An RNA recognition motif is a small domain, and the site considered here posed a mixed problem in recognition. Its helices displayed leucine, methionine and tyrosine beside acidic residues, with a strand running alongside, so a binder had to cover greasy surface while accommodating the polar groups around it. All structures and binding changes described here were computed, and none was measured in the laboratory.

The target sequence was: MVKIFVGGLRPDVSELDLVMYISLYAQVNTIKVVRDKVTKRCKGYAFLEMASQAEAEKAVSMLNGETFSGQVLNIKISEEPAPAPKPYVKASKPYENRRPRS

The starting binder, a nanobody numbered sequentially along its chain, was: ELQLVESGGGLVQAGGSLTVSCAASGRSFSDYGLAWSRQAPGKERELVAGITDSGNRFYADTVKGRFTISRDNAKNTLYLQMNSLKPEDTAMYYCAAIKISRRRGGEVLEYWGQGTQVTVSG

The predicted pose of the binder on its target:
């Protein structure tokens, strides 16, 4: 599992809409929309666990900088809190912000 | 106008199986993403499973390995096969159809059914 950060989310973001949008391009295993405990409104970001590094990279490549519900998404691969972390990992987030436009 | 009607809910014992269906009318849902959500009494509605128009699938952790989402576009019908049911799966199950337009700023169209009750005893 590879974790990605997804920012640029409206306070009223729908978990369903977000996961379905990303699933058009990459296999998502879990989603966690970060919400205020009292208001239940989104704090502007979510974390997703992608099925693999390749799926995480595809999500970033296809969707970072794209617009979702009127706001521009900021998607990047997170630090890897892998289920089985290695003794040494030089984790990097090499993906640059990329927005295919027509 | 797309209309969604769920069916197949009922009472089932823990460990049992049940299939719920969602029939669409008014237009084809073939270019829509489809999903099941559920709401138990006193809880927020939660996403259970989704399937895109291209066939990519999503499952909530709580149902992975037990539930299977599928669609039959020719019959305009969405299915959820539920196996190894637990009392905590008791909820009203809602069908949704979702269309997302990248060209319109990620605009989302959602349609929802009225729900079908699934009750798991034991």

At the outset, binder residues A35, L47, I98 and W112 surrounded target L16. CDR2 reached the target strand around N29, and CDR3 lay over target Y21 and Y25. Each mutant was built on the best design so far, called the template.

The L34→I mutant's predicted affinity for the target was maintained. This CDR1 residue only grazed target M20 as either isomer, so moving its branch point apparently mattered little. The template kept leucine.

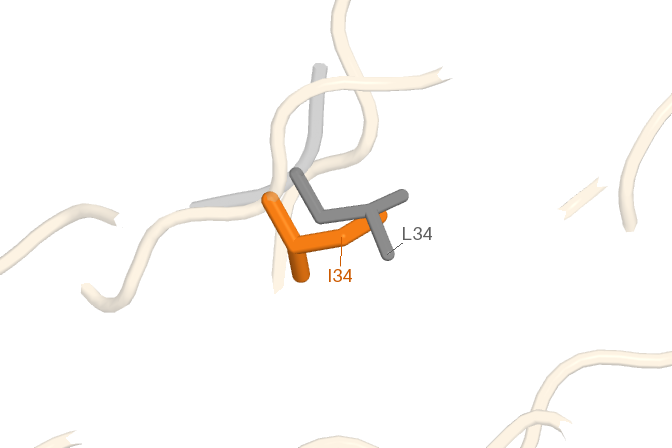
Binder swap L34→I, with the old side chain gray and the new one orange; target residues, blue in close-ups, are too distant to appear. Only one of the repeated predictions is pictured each time, with dashes for its possible hydrogen bonds; the text goes by what most predictions agree on, which may be fewer bonds.

When G33→S, F58→N, Y59→I and I100→T were introduced together, predicted binding declined sharply, and the set was dropped. In the template, F58 had covered target V19, V28, T30 and I31, while I100 had rested on target Y21. The mutant could not be placed reliably. Making two hydrophobic contacts polar was a plausible cause, although no swap was tested alone.

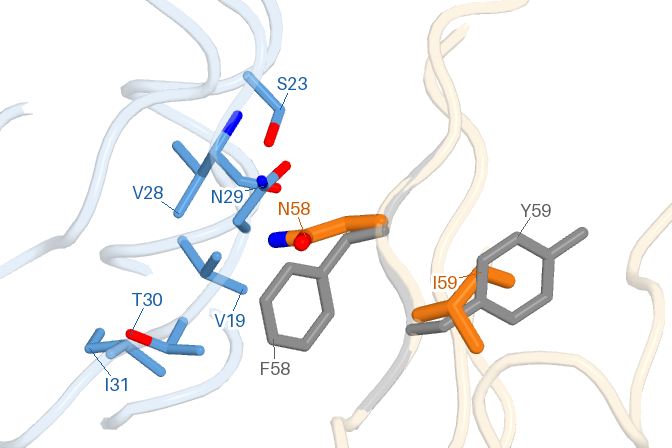
Binder swaps F58→N and Y59→I, laid onto the template's pose beside target V19, V28, N29, T30 and I31.

For D53→G, I98→V, I100→P and R102→Y, the computed verdict was a loss. The binder shifted, and its CDR3 gave up several contacts: V98 reached target M20 but no longer L16, P100 left target Y21, and Y102 retained neither arginine's hydrogen bond to target Y25 nor its salt bridge to target E66. Any of these could have contributed, and the template stood.

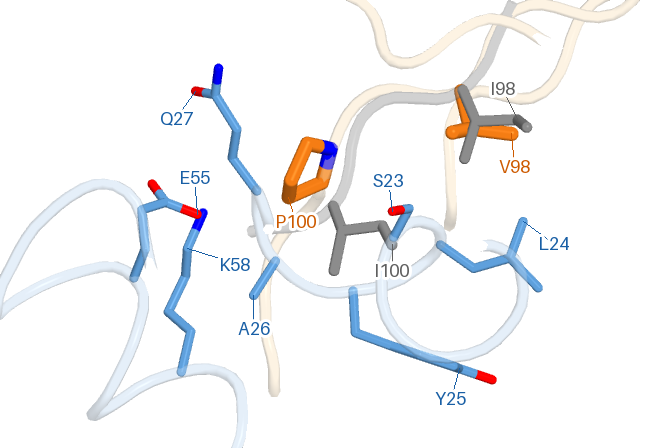
Binder swaps I100→P and I98→V near target S23, L24 and Y25, with the old binder laid onto the new pose.

Y59→S seemed to enhance modelled affinity. The CDR2 tyrosine had scarcely met target N29, whereas serine formed main-chain hydrogen bonds with the backbone of target N29 and I31. In the shifted pose, binder L47 gained packing against target E15 and binder K64 a salt bridge to target E49, although binder G105 lost its bond to target S69. Removing the ring probably let the two backbones approach and pair. This mutant became the template.

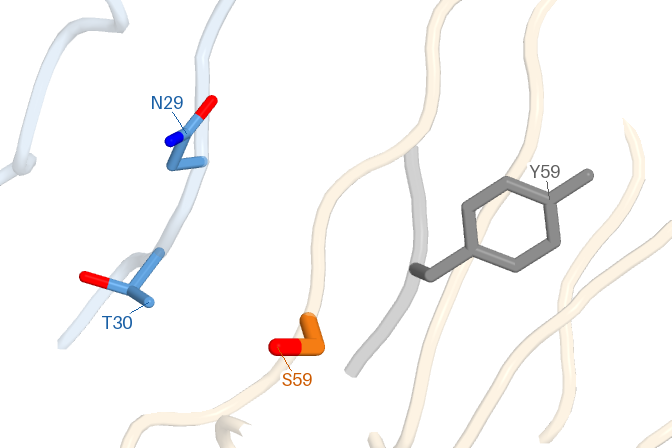
Binder swap Y59→S beside target N29 and T30.

The E107→S mutant's predicted affinity increased. The CDR3 glutamate had made no lasting contact, and serine only brushed target D17. Removing a negative charge near that aspartate may have eased repulsion, though the contacts alone did not explain the gain. Serine was carried forward.

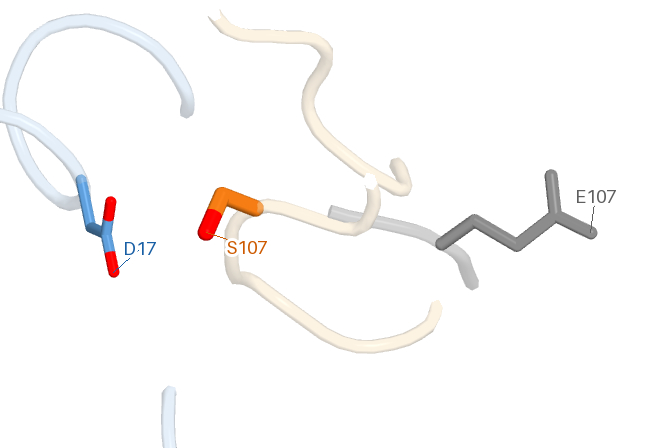
Binder swap E107→S near target D17, with the old binder laid onto the new pose.

When G50→L, F58→V, I100→V and R104→S entered the template, computed binding improved. In CDR2, L50 pressed against target V19 and M20, where glycine had made no steady contact, and the smaller V58 still covered target V19 and V28. In CDR3, V100 preserved isoleucine's packing on target M20, Y21 and L24, and S104 gained a backbone hydrogen bond to target S69. The credit could not be divided, and all four were kept.

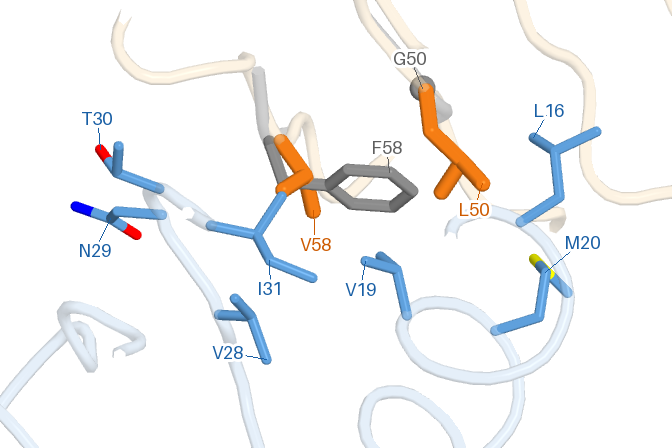
Binder swaps F58→V and G50→L among target L16, V19, M20, V28 and T30.

For S54→E, the predicted verdict was neutral. Neither residue at this CDR2 position engaged the target consistently, so the added charge presumably stayed in solvent. The swap was not adopted.

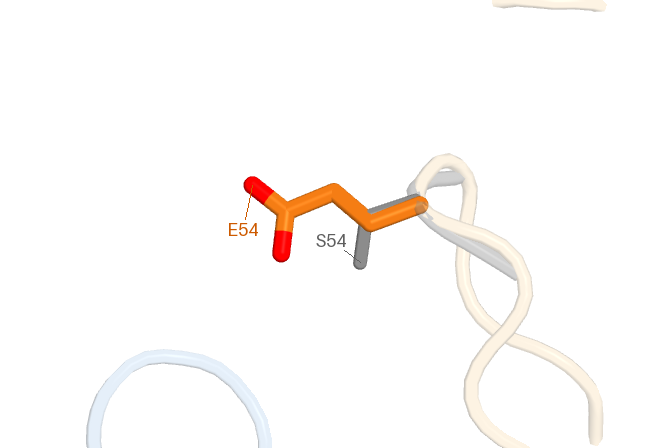
Binder swap S54→E, with the old binder laid onto the new pose and no target residue near enough to draw.

G33→R with R103→H seemed to leave modelled affinity intact. R33 in CDR1 packed against target M20 and S23 and hydrogen-bonded to the latter, while H103 lost arginine's faint touch on target Y21 and T67. Elsewhere, binder L47, V58 and V100 each gave up an interaction, perhaps cancelling the benefit. The template was unchanged.

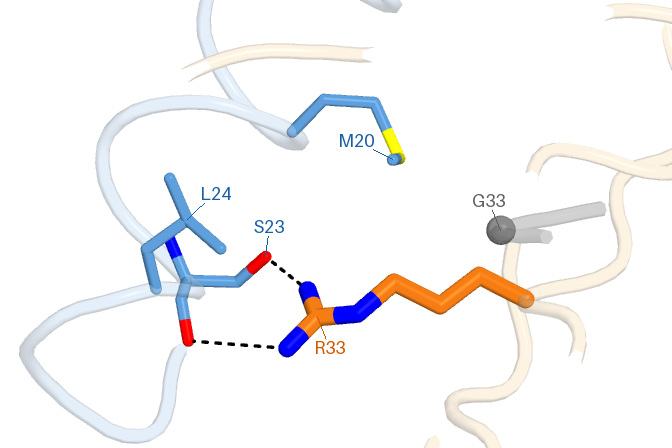
Binder swap G33→R beside target M20, S23 and L24.

The predicted affinity of the V58→Q, S107→A mutant decreased. The binder adopted a different pose, with position 58 leaving target V19, V28 and T30 for Y21 and L24, and position 107 moving from target D17 toward N29 and T30. A polar amide may have suited valine's largely nonpolar patch poorly, but the second swap clouded that reading. Neither was retained.

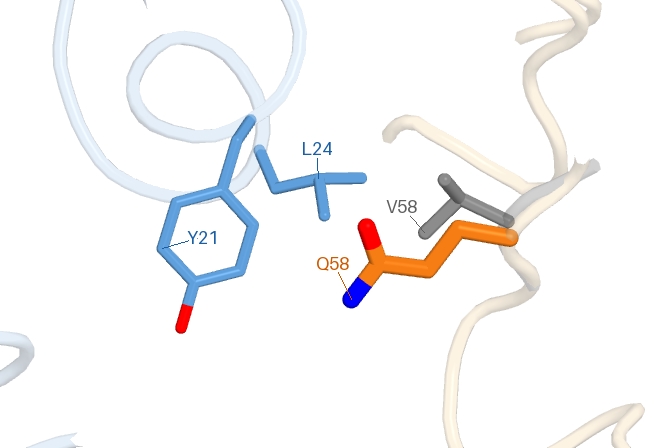
Binder swap V58→Q near target Y21 and L24, with the old binder laid onto the new pose.

When L50→A and R57→K were introduced, predicted binding improved. Alanine only skimmed target V19 and M20, where leucine had packed, and lysine was as marginal at target V28 and N29 as arginine had been. Binder V100 also lost its packing on target Y21. The contacts thus offered no clear reason for the gain, but both swaps joined the template.

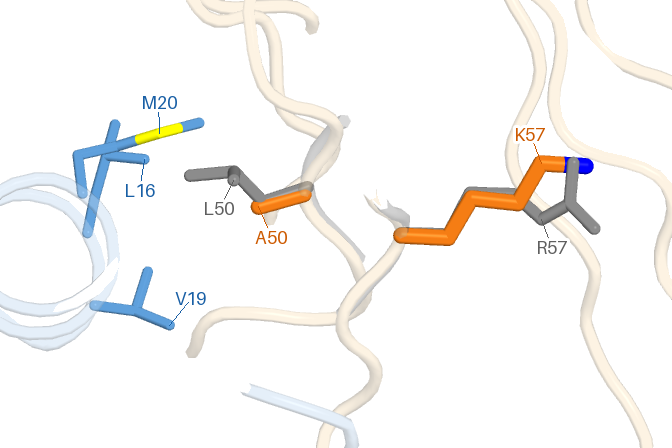
Binder swaps L50→A and R57→K, with target L16, V19 and M20.

For G33→W with V100→F, the computed verdict was a loss. W33 lay against target M20 and S23, more contact than glycine had made, but F100 kept only target M20 and let go of L24. As the pose shifted, binder I98 lost target D17 and binder R102 lost its packing on target Y25. Two large rings may have crowded the helix, and both were discarded.

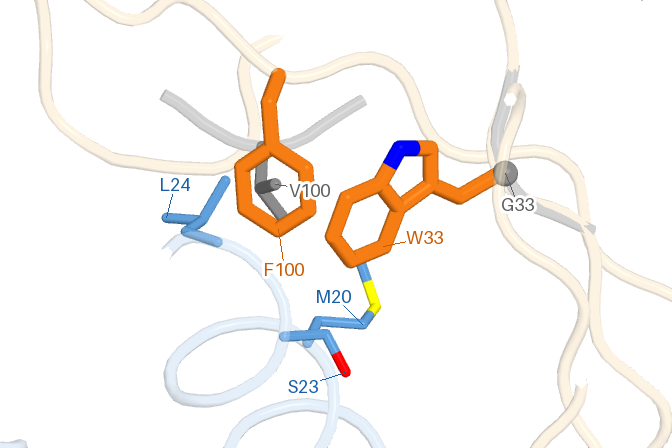
Binder swaps V100→F and G33→W near target M20, S23 and L24, with the old binder laid onto the new pose.

R102→F seemed to diminish modelled affinity. Arginine had lain against target Y25 and hydrogen-bonded to the backbone of target L24. Phenylalanine merely packed against that leucine, and renewed contact between binder V100 and target Y21 did not compensate. The position apparently benefited from a long side chain ending in a hydrogen-bond donor, and arginine stayed.

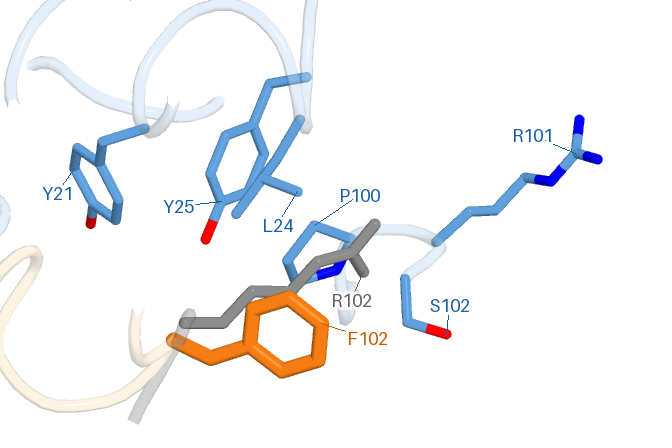
Binder swap R102→F beside target Y21, L24 and Y25.

With A35→I, V100→T, S101→M and G105→A, predicted affinity decreased greatly. The binder settled in another pose, where position 35 had traded target L16 for M20, and position 100 had left target M20 and L24 for E15, V19 and I31. Extra bulk at 35 or polarity at 100 could have upset the fit, but neither was isolated. The set was rejected.

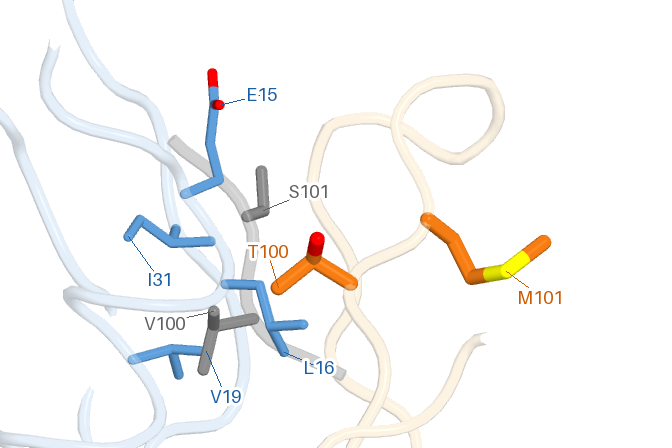
Binder swaps V100→T and S101→M near target E15, L16, V19 and I31, with the old binder laid onto the new pose.

When I98→P was introduced alone, computed binding declined steeply. Isoleucine had spanned target L16, D17 and M20, and with proline no dependable pose emerged. Proline has less reach, lacks an amide hydrogen and restricts the backbone, so it may have both removed packing and distorted the base of CDR3. The template kept I98.

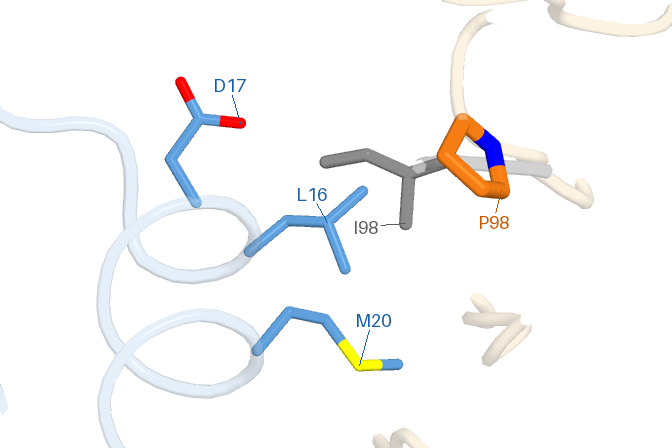
Binder swap I98→P, laid onto the template's pose beside target L16, D17 and M20.

For N56→Y with G105→E, the predicted verdict was a loss. Tyrosine met target Q27 as asparagine had. Glycine had lightly touched target Y21, T67, F68 and S69, whereas glutamate brushed only target S69 and G70. CDR3 may have needed glycine's flexibility, although these modest changes did not establish a cause. Neither swap was kept.

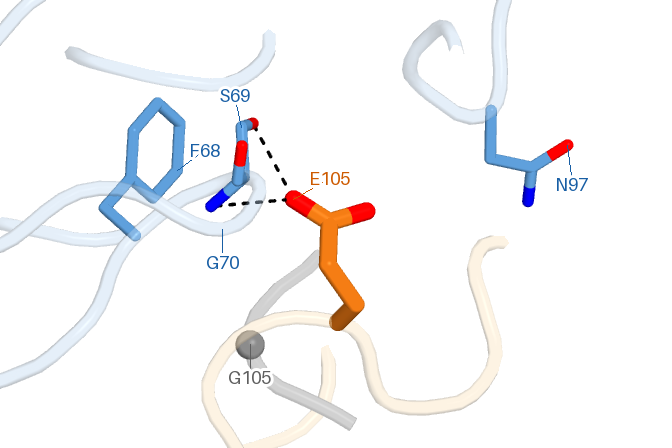
Binder swap G105→E near target F68, S69 and G70.

K57→E with G106→R seemed to leave computed affinity intact. Position 57 stayed peripheral to target V28 and N29 despite the reversed charge. R106 packed against target S69, replacing glycine's light touch on target Y21 and F68, while binder E44 and I98 lost their contacts with target K40 and D17, respectively. The template stood.

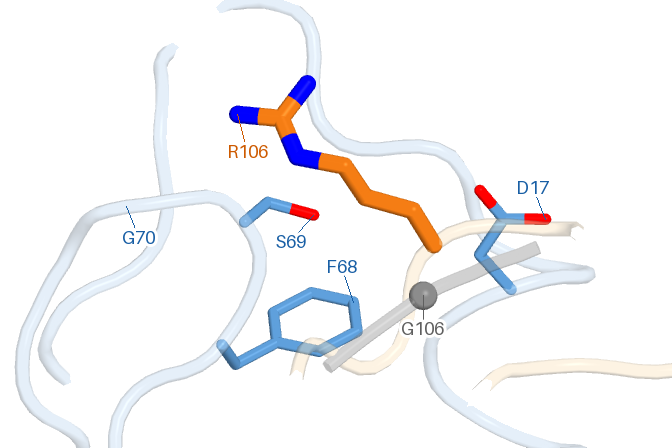
Binder swap G106→R near target D17, F68, S69 and G70.

The best design carried G50→A (by way of leucine), R57→K, F58→V, Y59→S, I100→V, R104→S and E107→S. It was predicted to bind far better than the start, through a confidently modelled interface.

Its sequence was: ELQLVESGGGLVQAGGSLTVSCAASGRSFSDYGLAWSRQAPGKERELVAAITDSGNKVSADTVKGRFTISRDNAKNTLYLQMNSLKPEDTAMYYCAAIKVSRRSGGSVLEYWGQGTQVTVSG

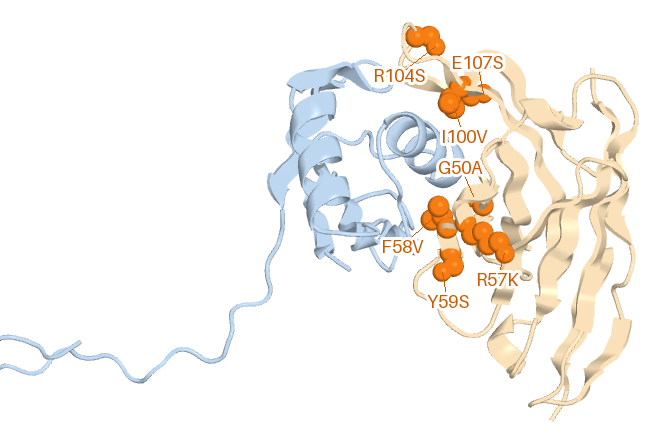
The final complex, with the target pale blue, the binder pale orange and side chains that differ from the start as orange spheres.

The predictions favored a binder that covered the helical surface with modest nonpolar side chains: I98 over target L16 and M20, V100 over target M20 and L24, and V58 over target V19 and V28. Binder A35, L47 and W112 completed the enclosure of target L16. Along the strand, they favored a small residue at binder position 59, whose backbone joined that of D61 in pairing with target N29 and I31, supported by binder K64's salt bridge to target E49. They also preferred arginine at binder position 102, by target L24 and Y25, and uncharged serine at 107, near target D17. Proline at 98 and phenylalanine at 102 were disfavored on their own. Polar residues at 58 or 100, and paired aromatic rings at 33 and 100, appeared best avoided, though that evidence came only from combined swaps. Added contact by itself was no guarantee of better predicted binding.